The starting design is a 78-residue minibinder that rests two helices, and the acidic loop between them, against the small subunit of 3-isopropylmalate dehydratase from Methanococcus maripaludis.

Starting design: NDDPEDLEFLFKIIFKVPYELIDDDDEDDEDDYFNGVNVILIELRSKLKTEEEKEVYEEFFEEYQEKKNNYKAWKEQQ

Target: MMKITGKVHLFGDDIDTDAIIPGAYLKTTDEYELASHCMAGIDENFPKMVKDGDFLVAGENFGCGSSREQAPIAIKYCGIKAIIVESFARIFYRNCINLGVFPIECKGISKHVKDGDVIELDLEEKKVILKDTVLDCNLPTGTAKDIMDEGGLINYAKKQKN

Predicted structure:
């Protein structure tokens, strides 16, 4: 899919993994149970408001703090296909790639959108298309792009079998 | 395909690719490696449908846990 249209769910800077999936919910490995508590450190209603294909948009250092394996899983299974932020914590970025959730770096995004805006992500042209402007964004390349093209590492691995 | 030999092949790729995504210049990448593998193992476990698949998974999961624990024990001795 080369263009994705969805609603913005806007958050701030330094969204850590405890904000994404609080420690109280780490006892389960059920993806949909985790997803039902996605962003519960900030907004318990977030999972109820997300439609499949909506965007999580945030500021600097998204996914910082302790490396909680459950955090990127919660985001994926609540229906988020792409996360568009000023910057990612390194481990969180890689986990998004492996899970097939697009980790999009887009400088200026937090200043140009409001919560609830409908925007378009153009993966071919590497643009985020807003009402009044177009922003450049960075996408995974190389092996990371190959993994993203298959929708995550599990699917990518299935295609590598001779 | 849910064939046990297919699952073994998946584990080879799952153990390999997170290592390849790590920057070679970062000395703490092994902890990042194990975190990346853990994420995928959680997702894979949810996709298993047959008892045969679950048995193969548990065998590789036990092997993986031993490898991770041995690495942590080795690292603590450094």
């Amino acid at each position: 899919m080369m263009k994705i249209t969805g609603k913005v769910h806007l958050f701030g800077d330094d969204i850590d993994t405890d904000a994404i999936i609080p420690g109280a919910y780490l006892k389960t490995t059920d993806e949909y149970e985790l997803a039902s508590h996605c962003m519960a450190g900030i907004d318990e209603n977030f999972p109820k408001m997300v439609k499949d294909g909506d965007f999580l948009v945030a500021g600097e250092n998204f996914g910082c703090g302790s490396s909680r394996e459950q955090a990127p899983i919660a985001i994926k299974y609540c229906g988020i296909k792409a996360i568009i932020v000023e910057s990612f914590a390194r481990i969180f970025y890689r986990n998004c790639i492996n899970l097939g959730v697009f980790p999009i770096e887009c400088k200026g995004i937090s200043k140009h959108v409001k919560d609830g805006d409908v925007i378009e992500l153009d993966l071919e042209e590497k643009k985020v298309i807003l009402k009044d402007t177009v922003l450049d964004c960075n996408l995974p390349t190389g092996t990371a792009k190959d993994i993203m093209d298959e929708g995550g590492l599990i699917n990518y691995a299935k295609k590598q079998k001779n | 395909n849910d064939d046990p030999e297919d699952l073994e092949f998946l584990f080879k790729i799952i153990f390999k690719v997170p290592y390849e995504l790590i920057d070679d210049d970062d000395e703490d990448d092994e902890d990042d490696y194990f975190n990346g593998v853990n994420v995928i193992l959680i997702e894979l476990r949810s996709k298993l449908k047959t008892e045969e698949e679950k048995e193969v998974y548990e065998e590789f999961f036990e092997e993986y846990q031993e490898k991770k624990n041995n690495y942590k024990a080795w690292k603590e001795q450094q």

The binder's first helix lies along the target's C-terminal region, from I147 to K161. Aspartates in and just after the loop pair with target R90 and R94. The second helix covers a hydrophobic patch that includes target I73, L99, L153 and I154, and makes polar contacts around it. All the structures and binding effects described here are computed, not measured. Edits always refer to binder residues.

R45, in the second helix, has no steady contact with the target. What does R45L do?

The edit is predicted to be harmful and is dropped. The model no longer places the binder with confidence, a result the contacts do not explain.

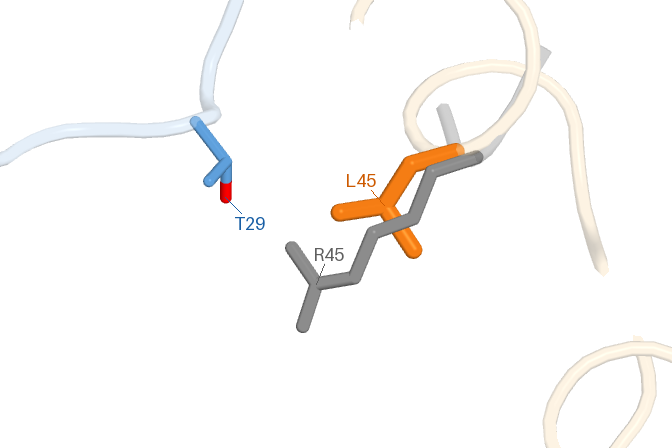
R45L near target T29, with the old side chain gray, the new one orange and the target's residues blue. Here and below, any dashes link polar atoms that lie close in one sampled model; only those that persist from model to model count as bonds in the text.

Binder E43 forms a salt bridge with target K76, hydrogen-bonds to Y77 and lies against L99 and I154. How does the charge reversal E43R fare?

It is computed to be unfavorable, so E43 stays. No reliable pose emerges, probably because arginine replaces an attraction to target K76 with a repulsion.

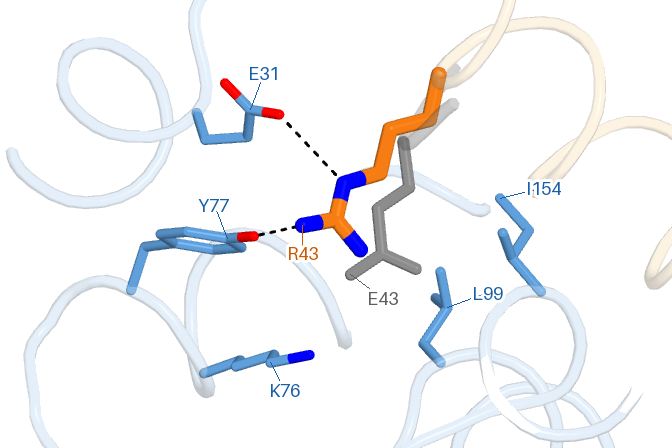
E43R with target K76, Y77, L99 and I154.

In the same helix, I40 sits against target N98, L153 and I154. What happens when I40V shortens it by one carbon?

This step is expected to enhance affinity and is carried forward. Valine keeps the same partners while nearby contacts shift: binder I42, for example, trades target T29 for E69. The smaller side chain may let the helix settle more comfortably.

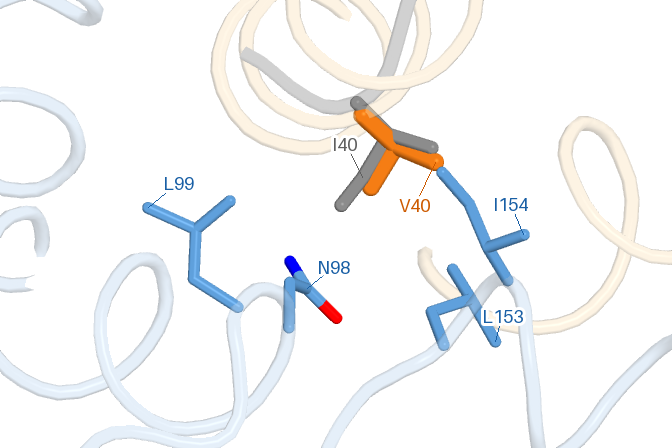
I40V with target N98, L99, L153 and I154.

L10, in the first helix, touches target A157 and K158. What comes of adding a charge with L10E?

The edit is predicted to be harmless, but brings no gain and is not kept. Glutamate touches the same residues without forming a salt bridge to the lysine, so its charge appears to go unused.

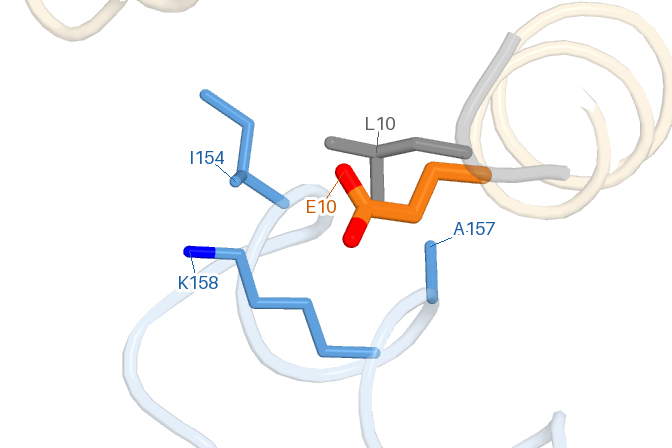
L10E with target I154, A157 and K158.

The binder's loop residue D23 only grazes target R94. Does the extra length of D23E matter?

The computed effect is neutral, and D23 stays. Glutamate also just brushes the arginine, although binder I22 now rests against it.

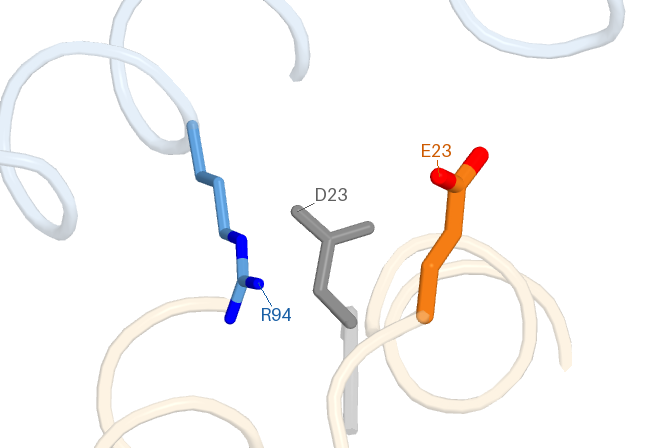
D23E with target R94.

G36, in the second helix, makes only faint contact with target N95 and N98. What follows when G36Q gives it a side chain?

The design is more likely to bind, by the model, and becomes the best design so far. Glutamine lies against target I91 and R94 and hydrogen-bonds to N98, apparently filling a gap with a suitable polar group. The contacts lost with I40V also return.

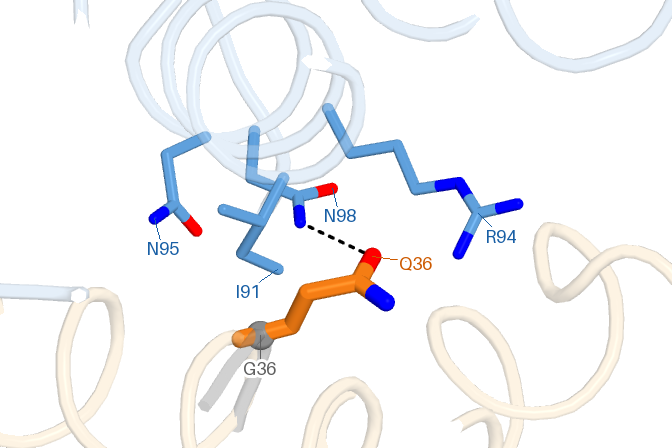
G36Q with target I91, R94, N95 and N98.

Q36L swaps that glutamine, with its contacts to target I91, R94 and N98, for a nonpolar side chain. How do the two compare?

Leucine is expected to reduce affinity, so Q36 remains. It touches target I91, R94 and N95 but cannot hydrogen-bond to N98 through its side chain. This suggests that the amide contributes something beyond filling space.

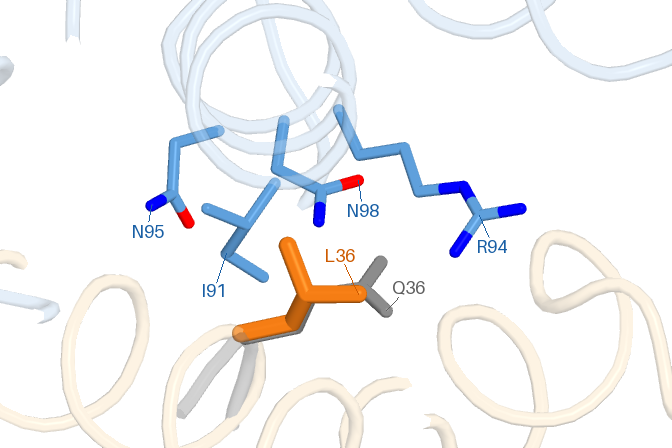
Q36L with target I91, R94, N95 and N98.

Binder I13 rests on target A157 and Q160. What is the effect of I13R?

Predicted binding is about the same, and the edit is set aside. Arginine keeps both contacts, perhaps because its hydrocarbon stem can stand in for isoleucine.

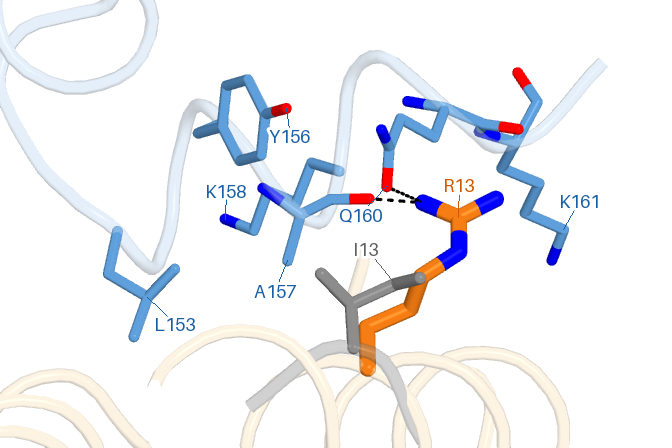
I13R with target Y156, A157 and Q160.

The binder's F9 lies against target Q160 and K161. What if F9S removes its ring?

The step is predicted to be harmless, though it is not adopted. Serine still touches target K161 but loses Q160, which implies that the ring adds little.

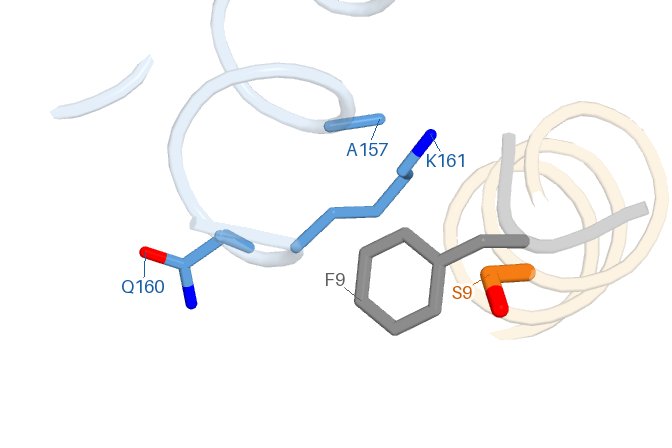
F9S with target A157, Q160 and K161.

Binder D6 makes a salt bridge with target K161. How does D6E, longer but equally charged, perform?

No real change in affinity is expected, and D6 stays. Glutamate hardly reaches the lysine and the bridge disappears, so this pairing near the chain ends seems dispensable.

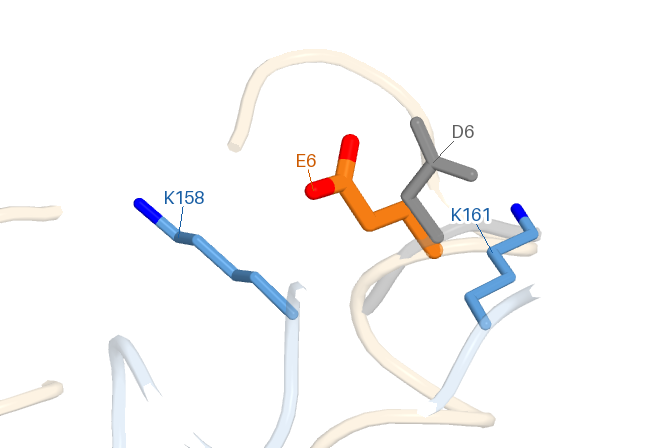
D6E with target K158 and K161.

Binder L10 still contacts target A157 and K158. What does the smaller side chain of L10V do?

It is computed to be favorable and joins the best design so far. Valine keeps both partners, and a few contacts elsewhere are lost, so contacts alone do not explain the gain. Since leucine and glutamate fare alike, a shorter side chain may simply fit better.

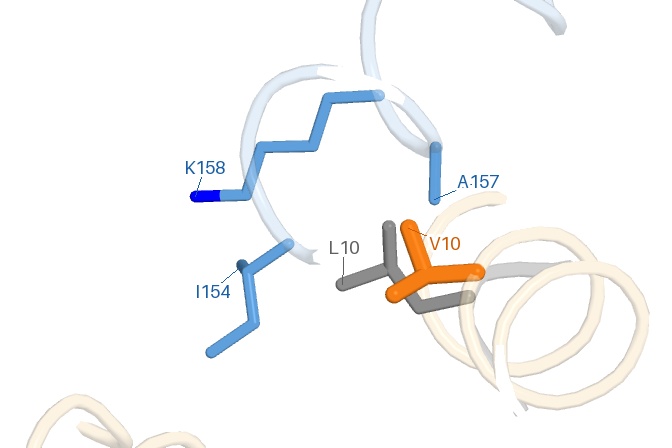
L10V with target I154, A157 and K158.

Binder D32 pairs with target R90 and touches I91, while binder I42 meets target T29 and I73. What do D32Q and I42V do together?

The pair is predicted to be harmful, and neither edit is kept. Glutamine still touches target I91 but exchanges the R90 salt bridge for a hydrogen bond to R94. Valine keeps target I73 and loses T29. The missing charge, the reduced packing or both could be responsible.

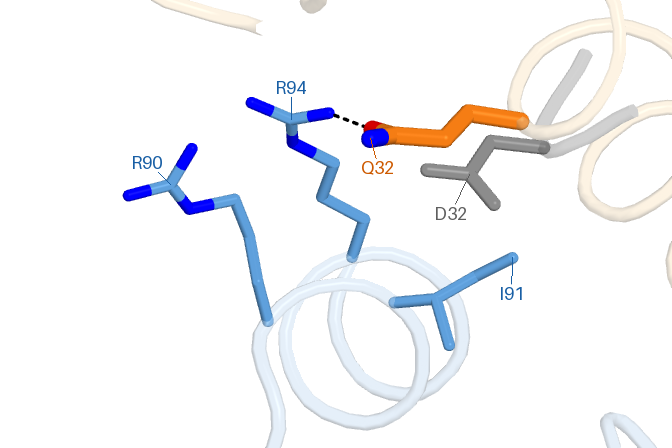
D32Q with target R90, I91 and R94.

Back in the binder's loop, D23 remains at the fringe of target R94. What happens when D23K reverses its charge?

By the model, binding is about as likely as before, and the edit is left out. Lysine finds no steady partner. Binder D25 gains a salt bridge to target R94 as binder D26 loses one to target R90, suggesting that the loop's acids can cover for one another.

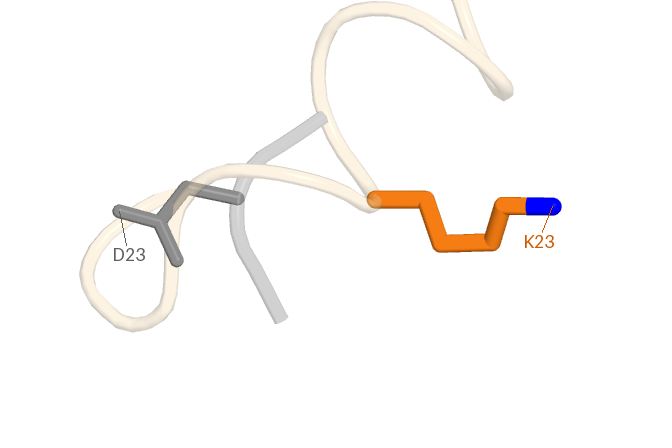
D23K, with the old binder laid onto the new pose and no target residue close enough to draw.

K47, in the second helix, touches target I154. How does the hydrophobic edit K47I fare?

It is computed to be neutral, so K47 stays. Isoleucine makes the same contact, for which the lysine's carbon chain probably suffices.

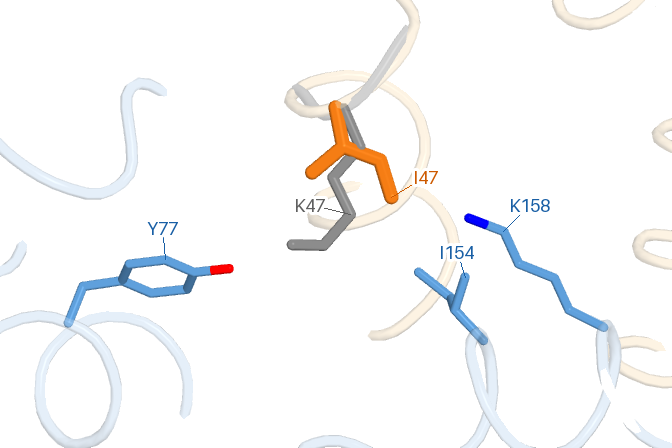
K47I with target Y77, I154 and K158.

Binder V17 touches target L153, and binder I42 touches target T29 and I73. What results from combining V17T and I42M?

Together they are predicted to be helpful, and both are carried forward. Threonine contacts target I147 as well as L153, while methionine keeps target I73 and swaps T29 for Q70. Binder E20 gains a hydrogen bond to target T143, and binder L21 gains packing against target R94 and A144, although the second helix loses some hydrogen bonds. The end of the first helix may be better seated, but neither edit can be credited alone.

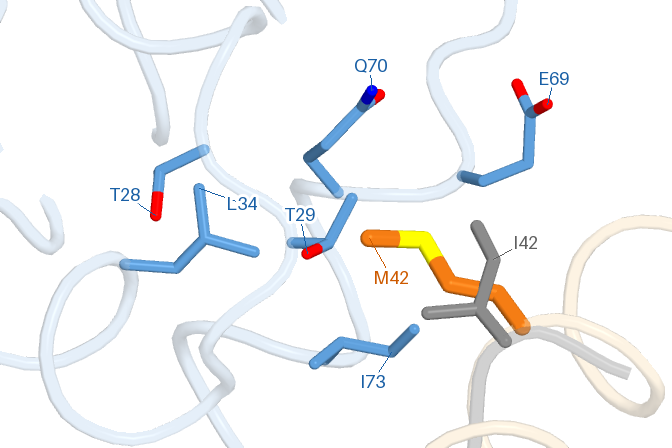
I42M with target T29, E69, Q70 and I73.

Binder V10 sits against target A157 and K158, whereas binder F15 has no lasting target contact. What about V10I with F15L?

This step is computed to be strongly unfavorable and is discarded. The model finds no dependable pose. Isoleucine might crowd the interface, or losing phenylalanine might unsettle the binder's own fold; the paired edits cannot separate these possibilities.

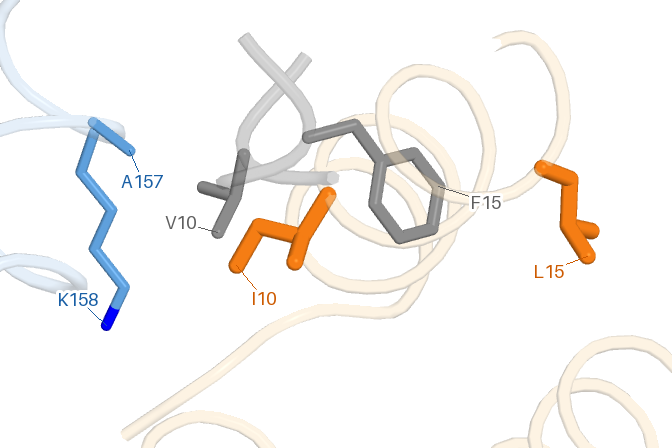
V10I and F15L with target A157 and K158.

Binder L21 nestles among target R94, I97, A144 and I147, with a backbone hydrogen bond to R94. What does L21Q do?

It is expected to reduce affinity, so L21 stays. Glutamine merely grazes target R94, and binder E20 loses its hydrogen bond to target T143. A polar amide probably suits this largely nonpolar patch poorly.

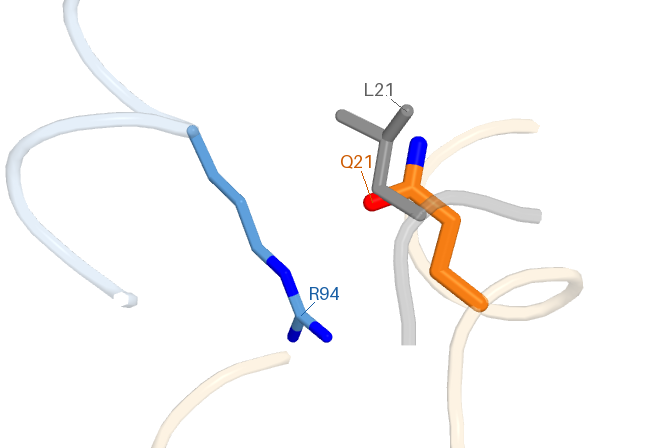
L21Q with target R94, the old binder laid onto the new pose.

Starting again with binder L21 in that patch, what if L21Q is paired with E63A, at a third-helix position with no steady target contact?

The design is less likely to bind, by the model, and both edits are dropped. Glutamine again scarcely meets target R94, and alanine makes no steady contact. Given the previous step, losing the leucine is the likely cause.

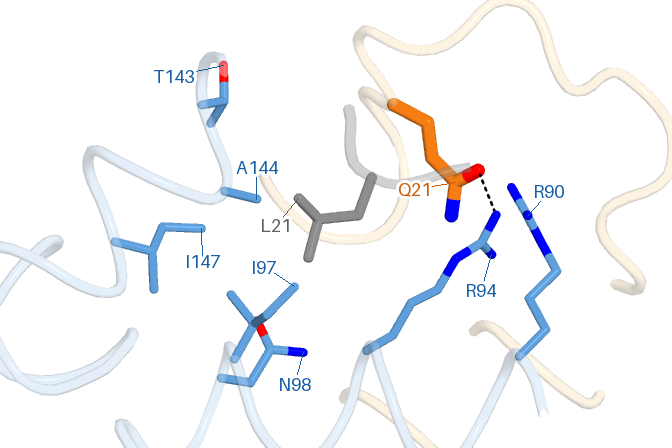
L21Q with target R94, I97, T143, A144 and I147.

The best design overall carries L10V, V17T, G36Q, I40V and I42M. It is predicted to be far more favorable than the starting design, and its interface is modelled with confidence.

Final design: NDDPEDLEFVFKIIFKTPYELIDDDDEDDEDDYFNQVNVVLMELRSKLKTEEEKEVYEEFFEEYQEKKNNYKAWKEQQ

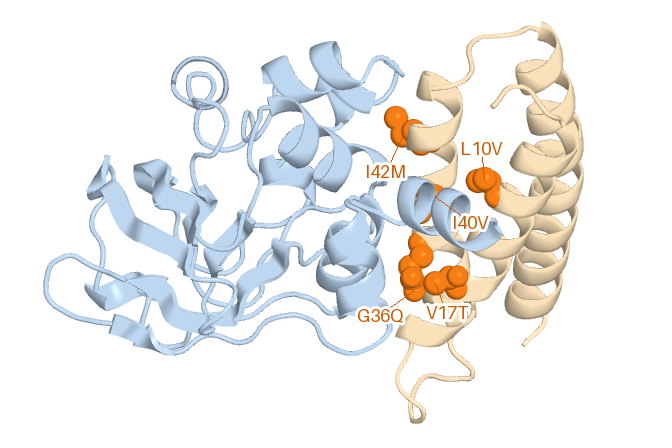
The whole final complex, with the target pale blue, the binder pale orange and the side chains that differ from the start as orange spheres.

For this target, the predictions favor well-fitted hydrophobic side chains alongside specific polar partners. On the binder, that means leucine at 21 against target I97, A144 and I147, and compact valines at 10 and 40 against the target's C-terminal helix. It also means glutamine at 36 to hydrogen-bond with target N98, and glutamate at 43 for target K76 and Y77. Threonine at 17 and methionine at 42 are favored as a pair, and acidic residues in and near the loop complement target R90 and R94.

Binder positions 6, 9, 13, 23 and 47 tolerate the edits tried, with no predicted gain. The predictions argue against arginine at 43, glutamine at 21, leucine at 36 or 45, and the pairs D32Q with I42V and V10I with F15L. As position 45 shows, a residue with no steady target contact is not necessarily free to change.